Mutating an antibody Fv against an archaeal ACT domain protein

The target is an amino acid-binding ACT domain protein from Archaea, possibly one domain of a longer chain: MDECIITQLSIFVNNEPGRLAAVAKTLEDCKVNMKACNLAESTEFGILRAIVDDPDAAAERLTAKGVIVKKTELVGVKISDVPGSLYRPAAALGEAGVNIEYGYAFTGKDVEGLLMRVDDPAKAVDVLKKAGLELIKGSEI

The starting binder is an Fv with a heavy chain (HC) and a light chain (LC): VH: EVQLQQSGAELVKPGASVKISCKASGYDFTSVSMNWVKQSRGKSLEWIGYIKPRNGGTNYNQRFKGKATLTVDKSSSTAYIQLNSLTSEDSAVYYCARPELKPNPGLAYWGQGTSVTVSS VL: DIVMTQTTSSLSASLGDRVTISCRASQDIQDILNWYQQKPDGTVKLLLYYADLLDSGVPSRFSGSGSGTDYSLTISNLEPEDIATYYCQQSYDKQRTFGGGTKLEIK

Numbering is sequential along each chain rather than by an antibody scheme, and residues without an HC or LC label belong to the target. None of these binders has been made or tested; structures and binding effects alike are computed.

The site consists mostly of strands and loops. At the start, HC CDR3 lies against target F12, N14, I68 and the helix residue R19. The LC also covers I68 and meets the positive K70 and R117, while both chains reach E44 in a target loop. Each step mutates the running best, initially the starting binder, and is compared with it.

Step 1 is HC P105->S, and predicted binding deteriorates. The CDR3 proline packs against target F12, whereas the serine variant has no reliable modelled placement. Proline offers a nonpolar ring and restrains the backbone, and either may matter in this starting arrangement. The proline stays.

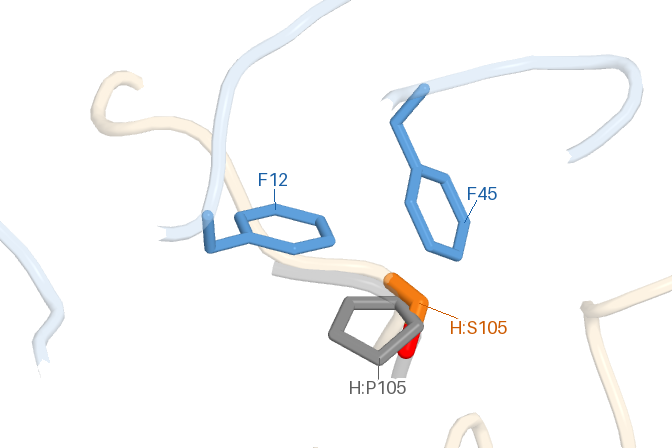
HC P105->S with target F12 and F45, showing the old side chain in gray, the new one in orange and target residues in blue. These views use one predicted model apiece and draw its polar contacts as dashes; the text goes by what most predictions agree on, which may be fewer bonds.

Step 2 is HC Y50->H + LC D31->L, and the predicted affinity declines. HC Y50, in CDR2, hydrogen-bonds to and packs against target E44, while LC D31, in CDR1, forms salt bridges with K70 and R117. The variant cannot be placed confidently. Leucine cannot pair with those charges, a plausible cost, but the mutations cannot be judged separately. Neither is kept.

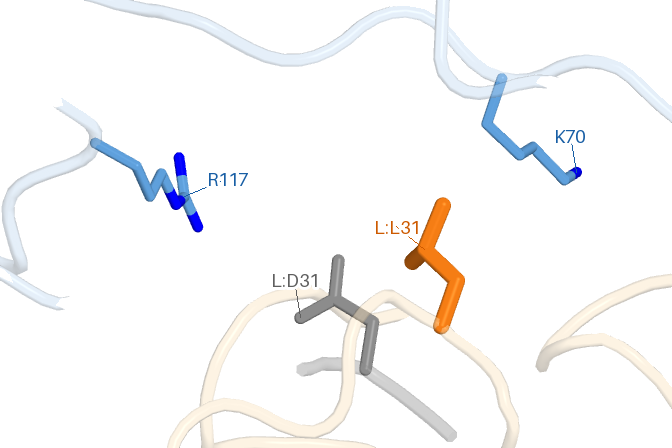
LC D31->L with target K70 and R117.

Step 3 makes LC Y50->D, with weakened binding as the predicted consequence. This CDR2 tyrosine rests on target I68 and K70, and its backbone hydrogen-bonds to K70. An acid near a lysine sounds attractive, but the variant's position on the target is uncertain. The broad ring probably supplies packing that a short, charged side chain cannot, and the tyrosine remains.

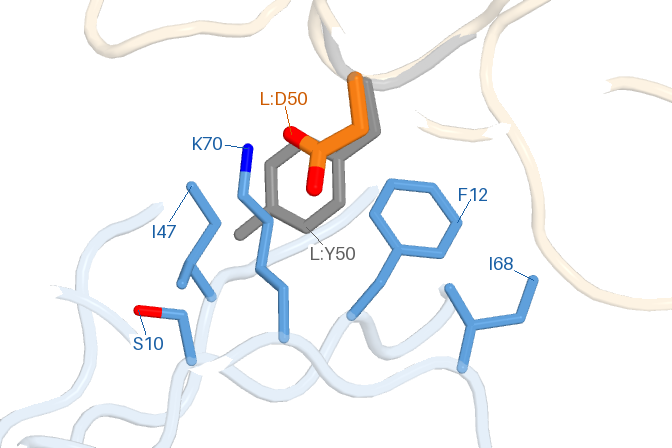
LC Y50->D laid onto the earlier design's pose, with target F12, I47, I68 and K70.

Step 4, HC P103->R, is flagged for a predicted affinity loss. The CDR3 proline sits against target F12, N14 and R19, and no dependable pose emerges with arginine. A long, positive side chain beside R19 could suffer both crowding and repulsion. The running best is unchanged.

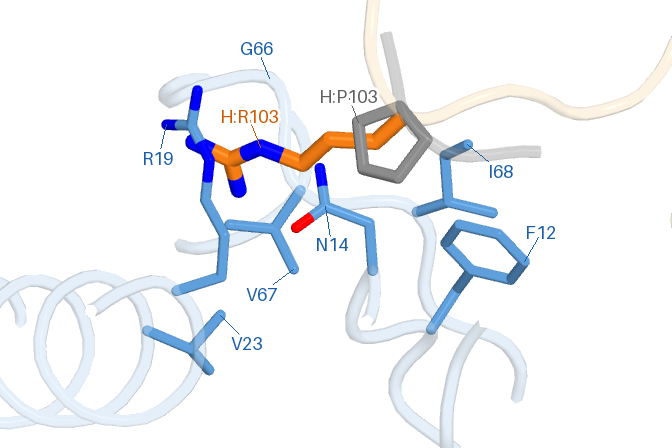
HC P103->R with target F12, N14, R19 and I68.

Should the binder carry step 5's HC Y50->W + HC P105->E, its affinity is expected to fall. The mutations put a bulkier ring where tyrosine meets target E44, and a charge where proline meets F12. The resulting complex is too uncertain to show which causes the trouble, and both are discarded.

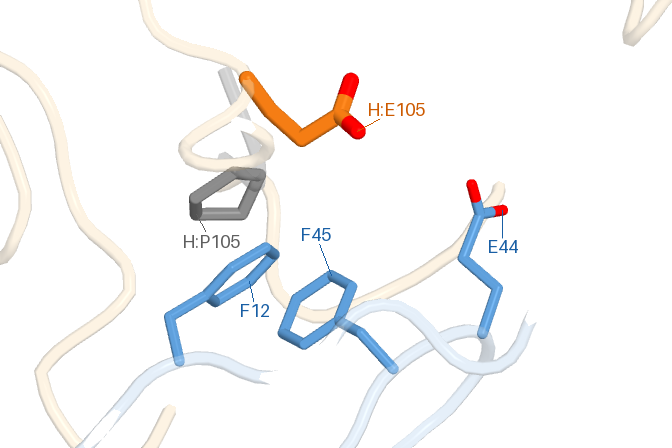
HC P105->E with target F12, E44 and F45.

Step 6 gives the HC Y50->Q + LC Y92->D variant, a keeper predicted to bind far better. Glutamine gives up the tyrosine's hydrogen bond and only grazes target E44. In LC CDR3, Y92 merely brushes S42, T43 and F45, whereas D92 hydrogen-bonds through its backbone to T43, including a backbone-to-backbone link. LC Q30 also gains a hydrogen bond to the E41 backbone.

Removing bulky rings may let the binder settle closer to this target loop, though neither mutation can take sole credit. Both enter the running best.

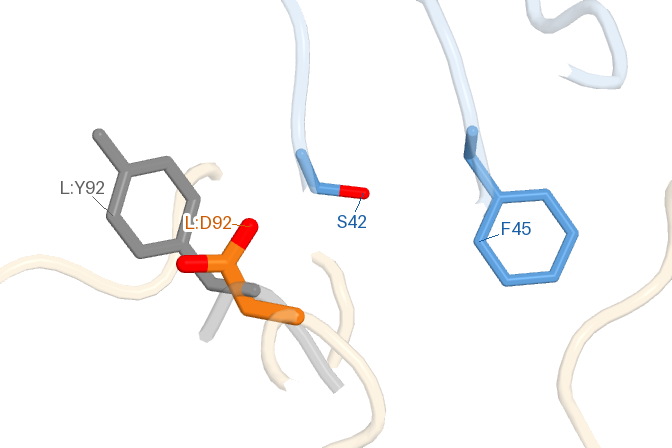
LC Y92->D with target S42 and F45.

Step 7 is LC D52->Y + LC R96->K, and predicted binding deteriorates sharply. LC D52, in CDR2, forms a salt bridge with target K70, and LC R96, in CDR3, forms one with E44. The variant has no trustworthy pose. Lysine retains a positive charge while tyrosine removes a negative one, making position 52 the likelier culprit, although this pair cannot establish that. Neither mutation is carried forward.

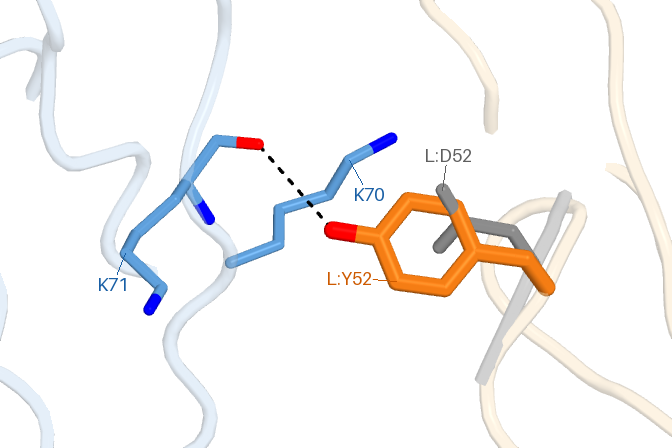
LC D52->Y with target K70 and K71.

Step 8 is HC P103->D, and the predicted affinity improves. The proline now packs against target F12 and N14. Aspartate instead lies against V13, hydrogen-bonds to the N14 backbone and forms a salt bridge with R19, while the backbone of neighboring HC K102 gains a hydrogen bond to N14. A short acid appears to complement this polar, positive spot, consistent with arginine's poor showing in step 4. HC D103 joins the running best.

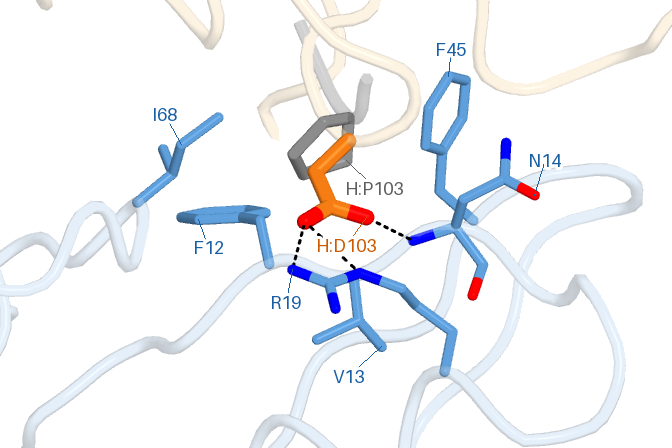
HC P103->D with target F12, V13, N14 and R19.

Step 9 makes HC Q50->K, and the predicted consequence is roughly preserved binding. Lysine turns a glancing contact with target E44 into a salt bridge, and HC K52 gains another with E16. These contacts do not explain the flat result. Perhaps the attraction only repays the cost of stripping water from the charges. Glutamine stays.

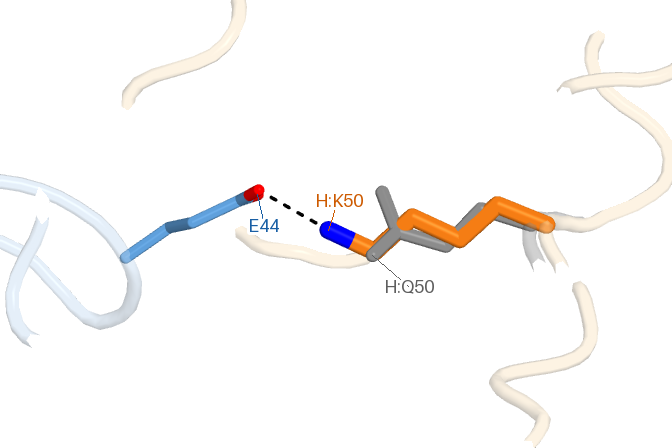
HC Q50->K with target E44.

Step 10, LC Q30->L + LC I32->T, is flagged for a predicted drop in affinity. In CDR1, leucine trades the hydrogen bond to the target E41 backbone for packing on A40 and S42, and threonine only skims F45, which isoleucine packs against. LC S91 picks up contact with F45, but LC D92 and LC K94 lose backbone hydrogen bonds to T43, and HC K102 stops packing on E16. The new packing seems not to repay these losses, and the pair is rejected together.

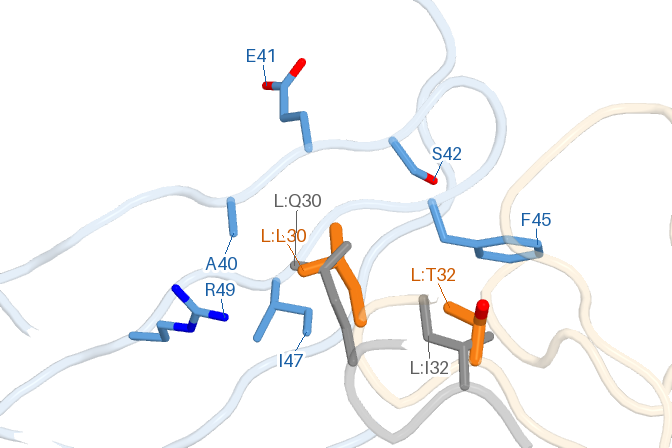
LC Q30->L + LC I32->T with target A40, E41, S42 and F45.

Should the binder now carry HC P105->S, as in step 11, its affinity is expected to rise. Proline and serine both pack against target F45, so the contacts offer no explanation. The same mutation was unfavorable in step 1, when the proline lay against F12 and HC position 103 was also proline. The altered loop may now benefit from a more flexible backbone, which suggests that a rejected mutation deserves another try once its surroundings change. HC S105 enters the running best.

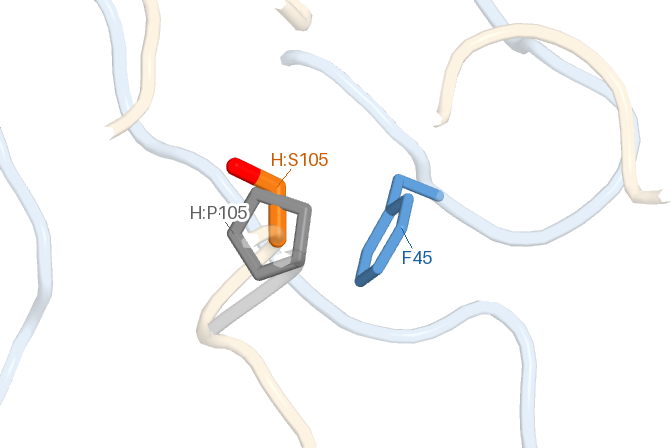
HC P105->S with target F45.

Step 12 gives the HC L101->S variant, with no predicted gain or loss to speak of. This CDR3 leucine only brushes target G66, and serine makes similarly faint contact with I68. The position seems too peripheral for the change in size and polarity to matter. Leucine is retained.

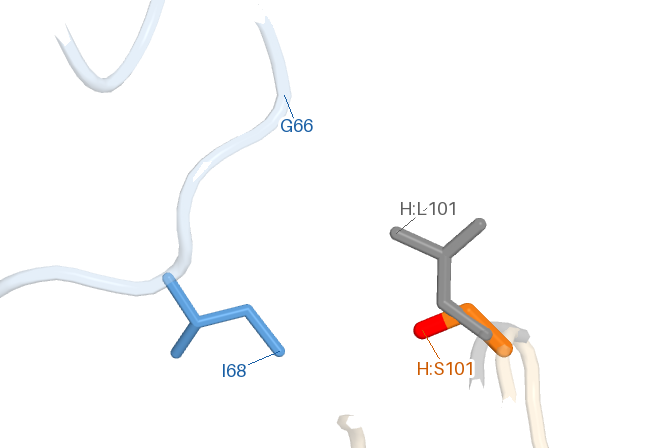
HC L101->S with target G66 and I68.

Step 13 is HC D103->L, and predicted binding deteriorates greatly. Aspartate packs on target V13 and I68, bonds to the N14 backbone and pairs with R19. Leucine packs on V13 and N14 but cannot make those polar interactions, and HC K102 loses its hydrogen bond to N14 and its packing on E16. Since the two side chains have similar branching, the carboxylate is probably what this spot rewards. Aspartate stays.

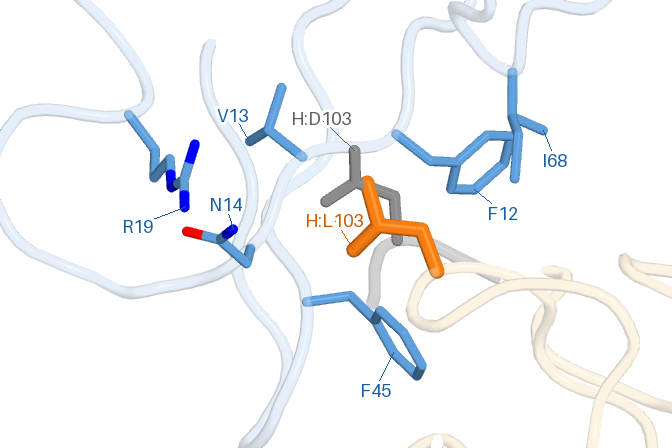
HC D103->L with target V13, N14, R19 and I68.

Step 14 is LC Y49->L, and the predicted affinity declines. This framework tyrosine packs against target I68, while leucine keeps no consistent contact. LC I32 gains packing on F12 and LC K94 on E44, but HC K102 loses its hydrogen bond to N14 and its packing and salt bridge with E16. The ring's reach may help hold the whole Fv in position, so a loss here can affect the other chain. The mutation is dropped.

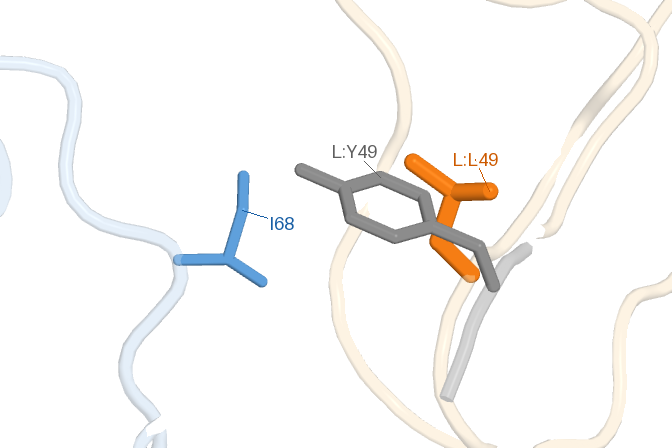
LC Y49->L with target I68.

Step 15 makes LC R96->K alone, with essentially preserved binding as the predicted consequence. Lysine keeps the salt bridge to target E44, so either positive side chain seems adequate. This points further toward LC D52->Y as the cause of step 7's loss, although the binder has changed since then. Arginine remains in the running best.

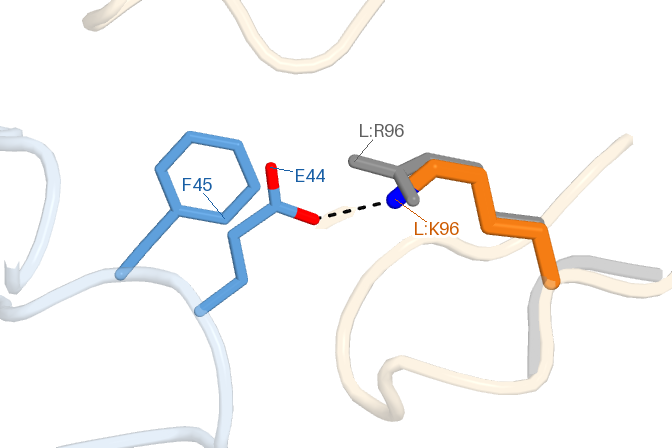
LC R96->K with target E44 and F45.

Step 16, LC Y50->R, is flagged for a large predicted affinity loss. The tyrosine now packs against target F12 and I68 and retains its backbone hydrogen bond to K70, while the arginine variant cannot be positioned with confidence. Repulsion from K70 may contribute, but aspartate also fared poorly here, so lost aromatic packing is the simpler shared explanation. Tyrosine is kept.

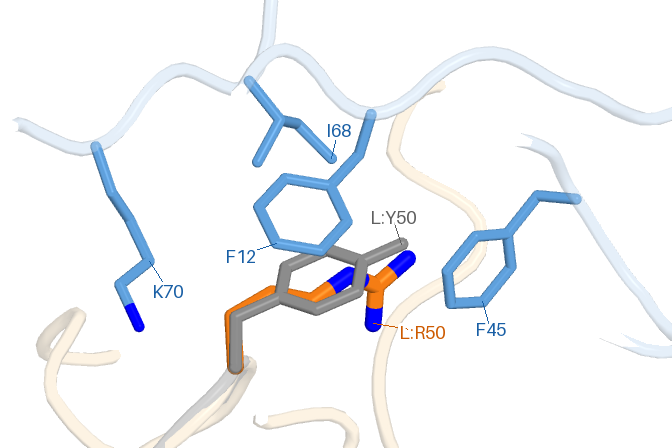
LC Y50->R with target F12, F45, I68 and K70.

The best design overall comes from step 11 and carries HC Y50->Q + HC P103->D + HC P105->S + LC Y92->D. It has a confidently modelled interface and is predicted to bind far better than the starting binder: VH: EVQLQQSGAELVKPGASVKISCKASGYDFTSVSMNWVKQSRGKSLEWIGQIKPRNGGTNYNQRFKGKATLTVDKSSSTAYIQLNSLTSEDSAVYYCARPELKDNSGLAYWGQGTSVTVSS VL: DIVMTQTTSSLSASLGDRVTISCRASQDIQDILNWYQQKPDGTVKLLLYYADLLDSGVPSRFSGSGSGTDYSLTISNLEPEDIATYYCQQSDDKQRTFGGGTKLEIK

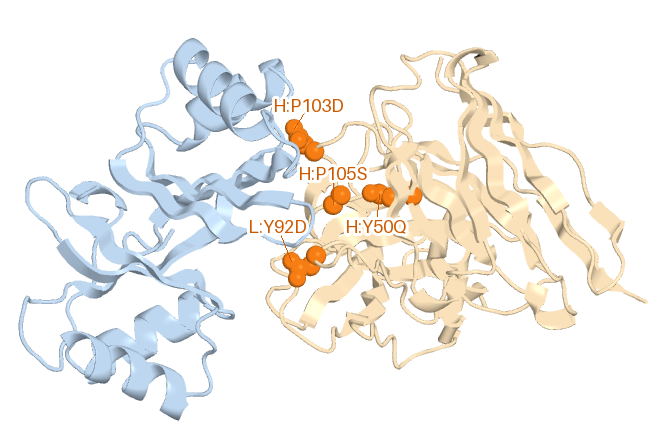
The whole final complex, with the target in pale blue, the binder in pale orange and side chains that differ from the start as orange spheres.

Against this target, the predictions favor a short acid at HC 103, facing R19 and the N14 backbone, with HC K102 alongside reaching N14 and E16. They favor tyrosines at LC 49 and LC 50 over the nonpolar patch of I68 and F12. They also favor keeping the acids at LC 31 and LC 52 opposite K70, with LC D31 reaching R117 too, though these positions were only changed in pairs.

Along the target stretch from E41 to F45, the favored arrangement combines LC D92 with HC Q50, backbone hydrogen bonds to T43, a polar LC Q30 at E41 and a nonpolar LC I32 on F45. Arginine or lysine at LC 96 can serve E44. Serine is preferred at HC 105, but only in the context of the other retained mutations.

The predictions argue against arginine or leucine at HC 103, either charge at LC 50 and leucine at LC 49. They show no benefit from another positive charge facing E44 at HC 50, or from trimming the peripheral HC L101.